# Side-chain replacements in a minibinder against HigA

The target is a bacterial HigA family addiction module antidote protein, the antitoxin partner of a toxin–antitoxin pair. Its site is mostly helical, with aliphatic and aromatic side chains alongside polar and charged ones.

Target sequence: MQPLGITANGLSRELRVPVTRISEIVKGRRAITADTALRLGRYFGNTPQFWMNLQTSYELEMTERQSKTEIERYIHPRKAA

Starting binder, 72 residues: SLRAAKMFTGFLMDLATENPNLKRFLKRQIRKFGIKGTVKMFRKEFKGQPVIVKHLEKFLHKIMAMPDDDDQ

Computed backbone of the complex, before any changes:
């Protein structure tokens, strides 16, 4: 059995955050905030910007899938040429 | 460390398993830049963390092996 809680329990302990913060992020119900990104960067040894970029890229992907047609219908690019 | 690398890849695998949109985003990035190109982007973020980078490459292969969800 590979319960979701093993990673959430271990990581929440290392990050000093409630386990529900990690489990909700994993389930896609909670964004990675700057506070979480700073904690992740400290623990894993990467930049907090890596985690913020992952969250931002995910949000853009979701928003494009939901709203791209509407945005393109109503918002027109400024012409450069 | 190996423990941190396993925690890192485990967290990312859990994210990809539970979030079809994130899985699709990751697969799209790998298709666009390749495994090696994607690893190069991550190497800058993991300054001198070669164990994590090695586990990241294995993770990216596992992501590409996961079945695609049909969006429609």
């Amino acid at each position: 059995m590979q319960p979701l809680g093993i990673t959430a329990n271990g990581l929440s302990r290392e990050l000093r955050v409630p386990v529900t913060r990690i489990s909700e992020i994993v389930k896609g119900r909670r964004a990675i905030t700057a506070d979480t990104a700073l904690r992740l960067g400290r623990y894993f040894g990467n930049t907090p910007q890596f985690w913020m970029n992952l969250q931002t890229s995910y949000e853009l992907e979701m928003t494009e899938r939901q709203s791209k047609t509407e945005i393109e219908r109503y918002i027109h690019p400024r012409k450069a040429a | 460390s190996l423990r941190a690398a396993k925690m890192f890849t485990g967290f990312l695998m859990d994210l990809a398993t539970e979030n079809p949109n994130l899985k699709r985003f990751l697969k799209r990035q790998i298709r666009k830049f390749g495994i090696k190109g994607t690893v190069k982007m991550f190497r800058k973020e993991f300054k001198g963390q070669p164990v994590i980078v090695k586990h990241l490459e294995k993770f990216l292969h596992k992501i590409m092996a996961m079945p695609d969800d049909d969006d429609q």

All structures and outcomes here are computed from models of the interface rather than measured. Each variant is made from, and compared with, the best design so far, called the parent.

## 1. F11Y

Binder Phe11, in helix 1, rests against target Leu11, Val26, Leu40 and Trp51. Modelled in complex with the target, the F11Y variant is seemingly a much weaker binder, and the parent stays. Tyr11 cannot be placed reliably, so its contacts are unknown. The added hydroxyl may be costly to bury among nonpolar side chains.

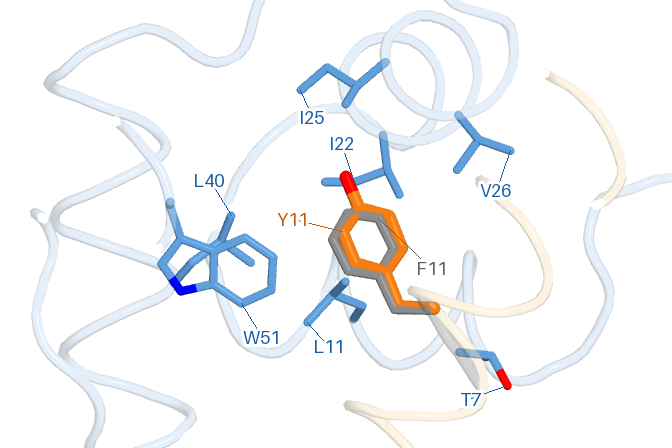
F11Y, with the old side chain in gray, the new one in orange, and target residues including Leu11, Val26, Leu40 and Trp51 in blue. Throughout, dashed lines are the polar contacts of just the one model drawn; the text goes by what most predictions agree on, which may be fewer bonds.

## 2. G10Y+L15V

In binder helix 1, Gly10 grazes target Thr7, while Leu15 lies against target Ile25 and Val26. G10Y+L15V leaves predicted affinity essentially unaltered and is not kept. Tyr10 still only brushes Thr7, and Val15 retains Val26 but loses Ile25. Both positions may be tolerant, although opposing effects could also cancel.

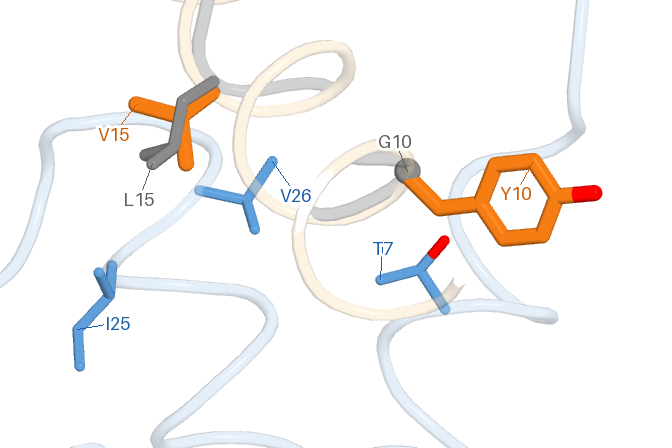
G10Y+L15V beside target Thr7, Ile25 and Val26.

## 3. F11Q

This replacement puts an amide where the binder's Phe11 ring meets target Leu11, Val26, Leu40 and Trp51. After F11Q, the binder is expected to bind far more loosely, so Phe11 stays. The model gives no dependable arrangement for Gln11. An amide probably gives up hydrogen bonds to water that this hydrophobic patch cannot repay.

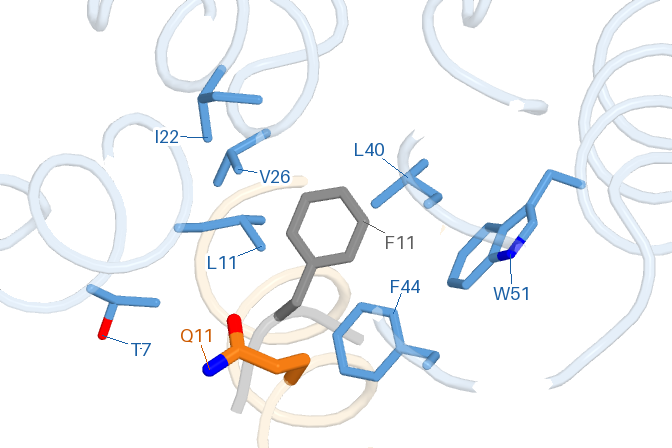
F11Q among target Leu11, Val26, Leu40 and Trp51.

## 4. M7F+N19G

Binder Met7, in helix 1, contacts target Gly10, Leu11, Tyr43 and Phe44, and binder loop residue Asn19 hydrogen-bonds to the backbone of target Val26. Set against M7F+N19G, the parent is predicted to be the better binder by far and is retained. The variant's pose is too uncertain to read. A rigid ring may fit poorly where methionine can bend, and glycine cannot make the side-chain hydrogen bond, but the two effects are not separated here.

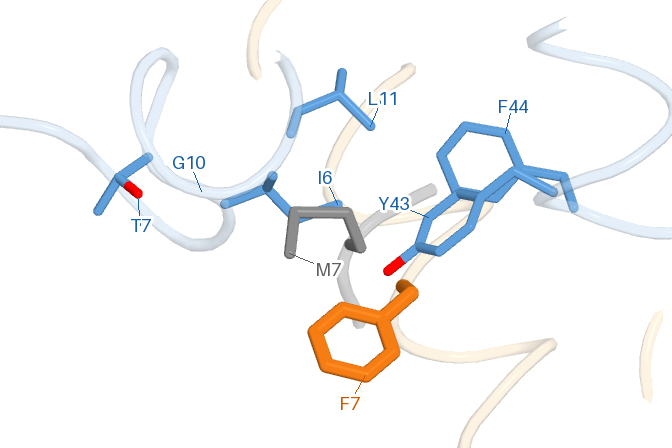
M7F near target Gly10, Leu11, Tyr43 and Phe44.

## 5. F11V

A small branched side chain replaces binder Phe11 opposite target Leu11, Val26, Leu40 and Trp51. Compared with the parent, the binder carrying F11V shows a loss of computed affinity and is set aside. Val11 touches target Thr7 and Phe44 instead, and binder Met7 and Asp14 lose contact with target Gly10 and Val26, respectively. Valine seems too short to reach the ring's partners, though being nonpolar may explain why it costs less than tyrosine or glutamine.

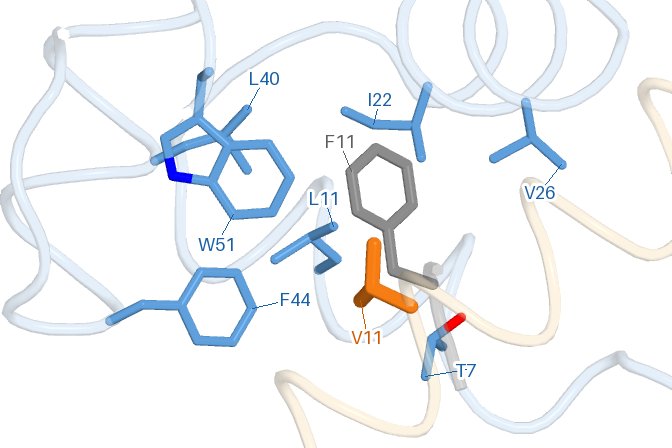
F11V with target Thr7, Leu11, Val26, Phe44 and Trp51.

## 6. F8Y

Binder Phe8, in helix 1, sits against the target's aromatic cluster of Phe44, Phe50 and Trp51. The modelled F8Y complex holds together less tightly than the parent's, and the replacement is dropped. Tyr8 keeps the same partners, so its contacts do not explain the loss. Burying a polar group may contribute, as may a new approach of binder Arg28 to the like-charged target Arg65.

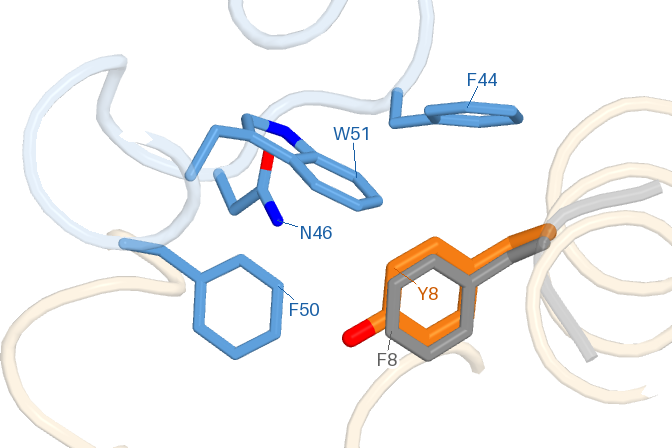
F8Y against target Phe44, Asn46, Phe50 and Trp51.

## 7. M7W

Tryptophan replaces binder Met7, which lies among target Gly10, Leu11, Tyr43 and Phe44. In the modelled complex, the M7W variant appears to be a weaker binder, so Met7 remains. No trustworthy placement emerges for Trp7. Together with variant 4, this suggests that the space suits a slim, flexible chain better than a bulky ring.

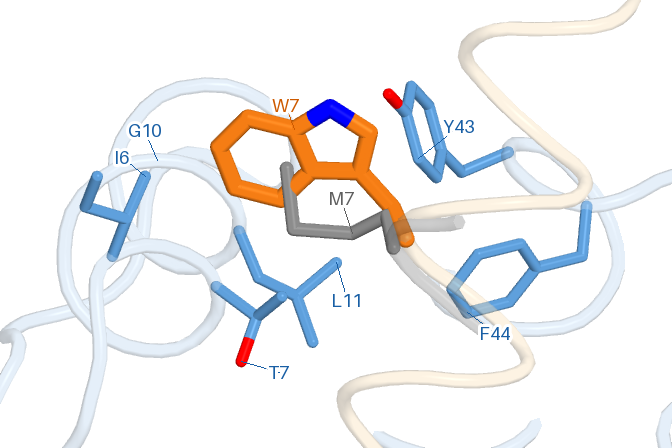
M7W near target Gly10, Leu11, Tyr43 and Phe44.

## 8. A4L

Binder Ala4, early in helix 1, only just reaches target Tyr43 and Phe44. The A4L replacement increases predicted affinity, and this variant becomes the parent. Binder Leu4 now settles against both rings, and binder Asn21 gains contact with target Glu61. The longer nonpolar chain likely covers aromatic surface that a methyl group leaves exposed.

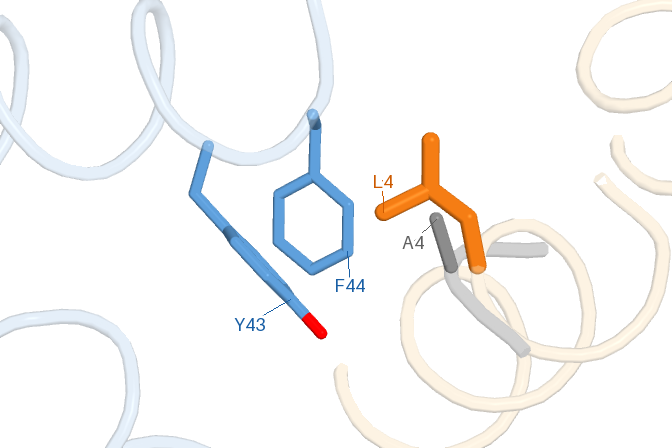
A4L beside target Tyr43 and Phe44.

## 9. L22A

In the current parent, binder Leu22 in helix 2 leans on target Leu54. After L22A, the binder is predicted to bind much more tightly, and the replacement is carried forward with A4L. Ala22 itself merely skims target Tyr58.

Elsewhere, binder Arg3 gains a salt bridge to target Glu14, while binder Met7 and Phe11 pick up target Tyr43 and Ile25. Binder Phe8, Phe11 and Leu12 lose target Phe50, Leu40 and Trp51, respectively. Removing bulk may let helix 1 seat more favorably, although this exchange of contacts does not by itself explain so large a gain.

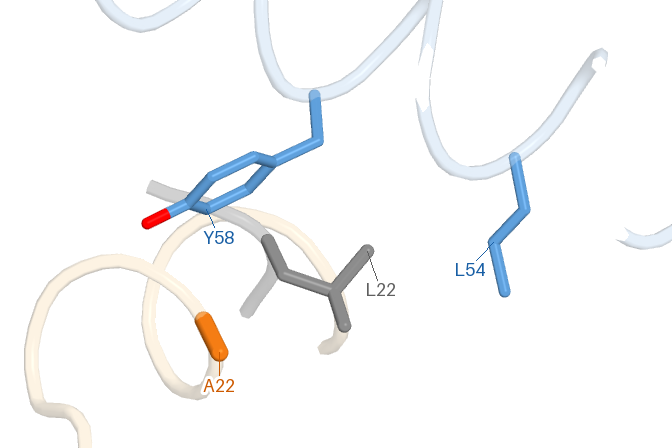
L22A beside target Leu54 and Tyr58.

## 10. D71K

Asp71, in the binder's C-terminal tail, forms a salt bridge with target Arg65, and D71K reverses its charge. The variant is predicted to roughly match the parent as a binder and is not adopted. Lys71 has no persistent partner on the target. An exposed salt bridge from a presumably mobile tail seems to be worth little.

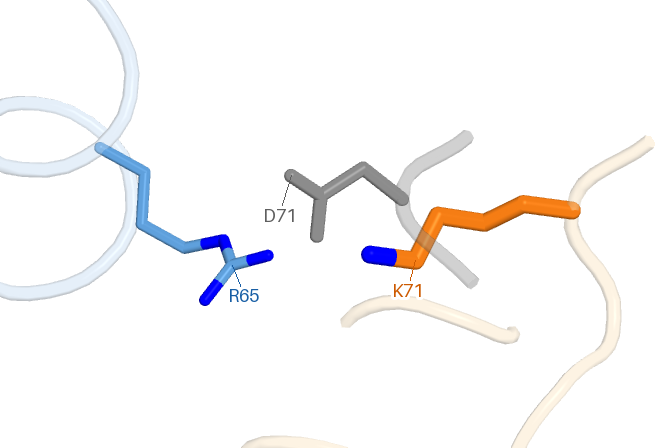
D71K near target Arg65, with the old binder overlaid on the new pose.

## 11. E18N+E45Q

Binder Glu18, in helix 1, touches target Leu4 and Val26. Binder Glu45, in helix 3, lies against target Asn46 and Phe50 and hydrogen-bonds to the side chain and backbone of target Thr47. Relative to the parent, E18N+E45Q shows a loss of predicted affinity and is discarded. Asn18 keeps the same partners, whereas Gln45 retains only Asn46. The lost hydrogen bonds to Thr47 are a plausible cause, since a carboxylate is a stronger acceptor than an amide, but the pair does not isolate either replacement.

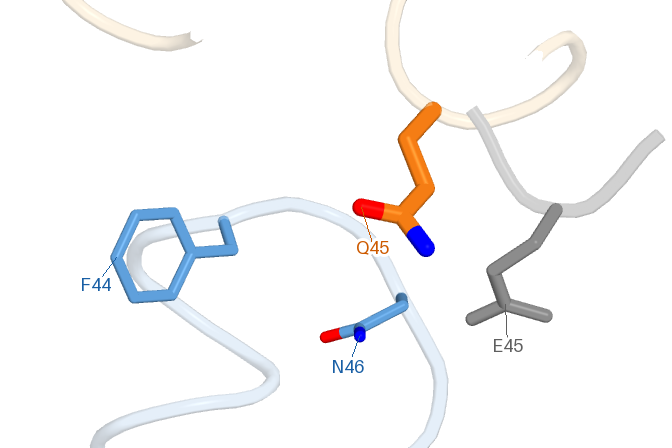
E45Q near target Phe44 and Asn46, with the old binder overlaid on the new pose.

## 12. F11R

Binder Phe11, here replaced by arginine, contacts target Leu11, Ile25, Val26 and Trp51 in this parent. The F11R complex is computed to be far less tightly bound, and the parent stands. Arg11 reaches only target Thr7. Binder Arg3, Met7 and Asp14 also lose their links to target Glu14, Phe44 and Thr7, respectively. The charge probably cannot be buried in this patch, which would unsettle the neighboring turns of the helix.

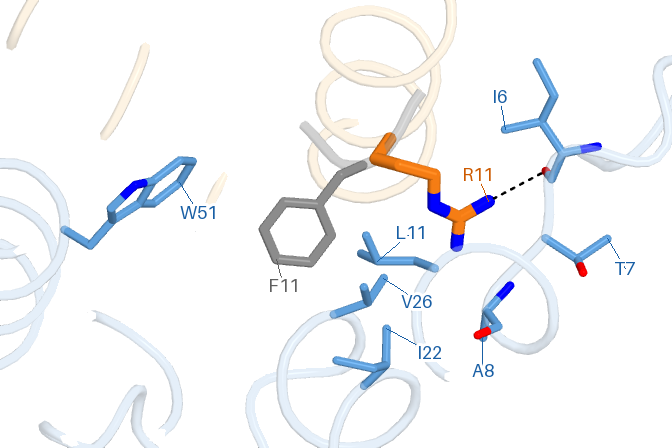
F11R with target Thr7, Leu11, Val26 and Trp51.

## 13. L4Q

Binder Leu4 covers target Tyr43 and Phe44, and L4Q substitutes a polar chain of similar size. Modelled with the target, the variant is seemingly a weaker binder, so leucine is kept. Gln4 touches Tyr43 and hydrogen-bonds to its backbone, but no longer meets Phe44. The new bond apparently does not make up for the nonpolar packing.

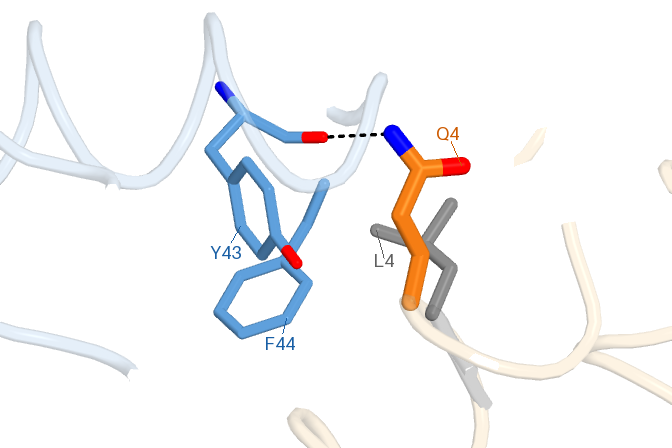
L4Q beside target Tyr43 and Phe44.

## 14. N21V+F42R

Binder Asn21, in helix 2, contacts target Tyr58 and Met62, and binder Phe42, in helix 3, rests on target Phe50. N21V+F42R decreases computed affinity, and neither replacement is retained. Val21 keeps Tyr58 and trades Met62 for target Glu61, while Arg42 leaves Phe50 and only grazes target Phe44 and Asn46. Helix 1 contacts shift too, and binder Arg3 loses its salt bridge. Losing the ring-to-ring contact may matter, but either replacement could be responsible.

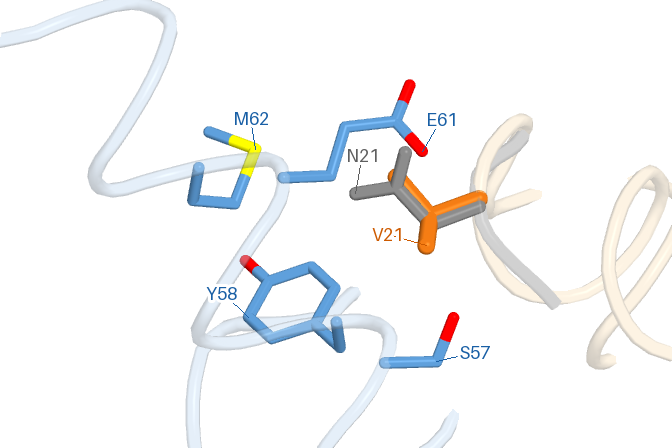
N21V near target Ser57, Tyr58, Glu61 and Met62, with the old binder overlaid on the new pose.

## 15. E18S

Serine shortens and neutralizes binder Glu18, which touches target Leu4 and Val26. After E18S, the binder is expected to bind about as before, and the parent is unchanged. Ser18 contacts only Val26, so neither length nor charge seems important here. This points toward E45Q as the cost in variant 11, though serine is an imperfect stand-in for asparagine.

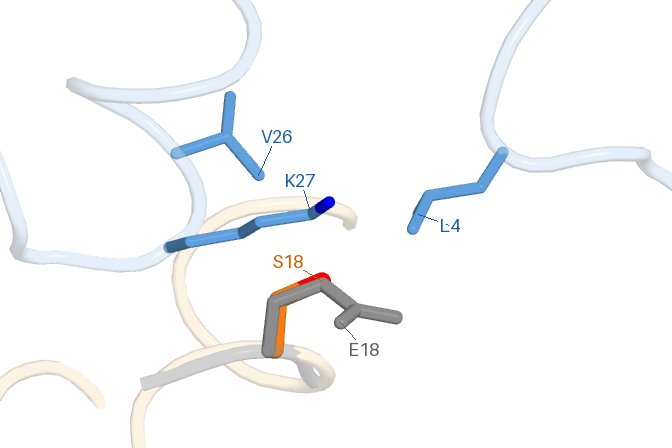
E18S near target Leu4, Val26 and Lys27.

## 16. F8N

Binder Phe8 lies against target Phe44 and Trp51 in this parent, and F8N exchanges it for a short amide. The parent is predicted to remain much the better binder and is kept. Asn8 hydrogen-bonds to target Tyr43 and touches Phe44 but loses Trp51. Binder Leu4 and Met7 lose target Tyr43 and Phe44, respectively, and binder Arg3 loses its salt bridge, although binder Phe11 gains neighbors. As with tyrosine, polarity seems poorly suited to this aromatic surface.

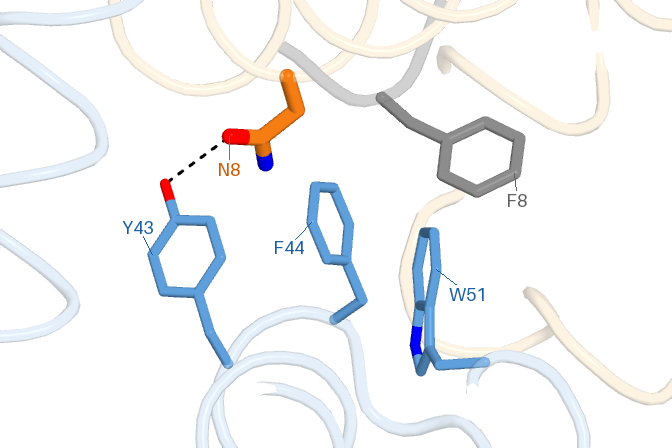
F8N against target Tyr43, Phe44 and Trp51.

## 17. F8L+L15I

Both replacements fall in binder helix 1, where Phe8 meets target Phe44 and Trp51 and Leu15 meets target Val26. Compared with the parent, the binder carrying F8L+L15I shows a gain in predicted affinity, and both are carried forward. Leu8 and Ile15 keep those partners, and binder Phe11 adds target Ile22. The reshaped nonpolar side chains may let Phe11 settle more snugly between them, but neither can be credited alone.

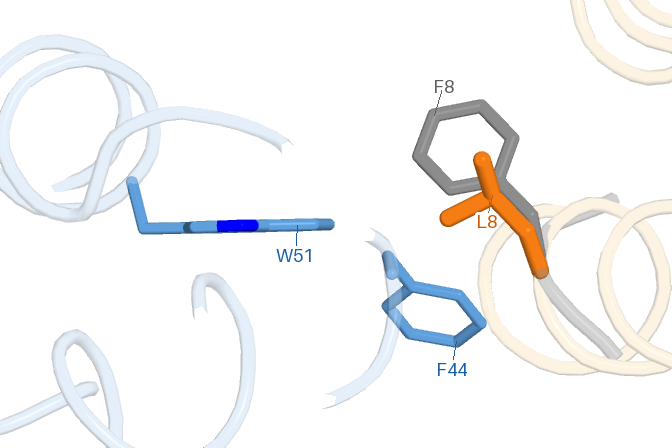
F8L against target Phe44 and Trp51.

## The final design

The best design overall is variant 17, which carries A4L+F8L+L15I+L22A. It is predicted to bind far better than the starting binder, and its interface is modelled with confidence.

Final sequence: SLRLAKMLTGFLMDIATENPNAKRFLKRQIRKFGIKGTVKMFRKEFKGQPVIVKHLEKFLHKIMAMPDDDDQ

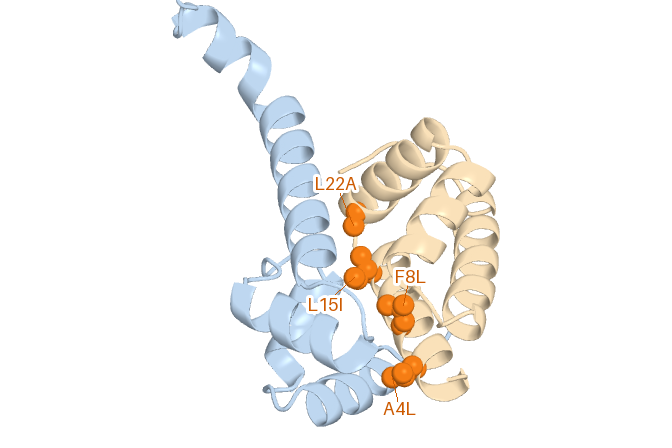
The whole final complex, with the target in pale blue, the binder in pale orange, and the side chains that differ from the start as orange spheres.

## What this target wants from a binder

The predictions favor a closely fitted nonpolar face on binder helix 1. At its center is Phe11, against target Leu11, Ile22, Ile25, Val26, Leu40 and Trp51, where phenylalanine outranks every alternative tried. Binder position 8 favors a fully hydrophobic side chain against target Phe44 and Trp51, and it need not be aromatic, at least alongside binder Ile15. Position 4 favors leucine by target Tyr43, and position 7 favors flexible methionine. In helix 2, position 22 does much better with alanine than with leucine.

Paired replacements give more tentative support for keeping binder Glu45 at target Thr47, binder Phe42 at target Phe50, and binder Asn21 at target Tyr58 and Met62. Binder positions 18 and 71 appear tolerant.

The predictions argue against polar side chains at binder positions 4, 8 and 11, a charged or shortened one at 11, and bulky rings at 7. On this face, a new hydrogen bond is not expected to repay the loss of hydrophobic fit.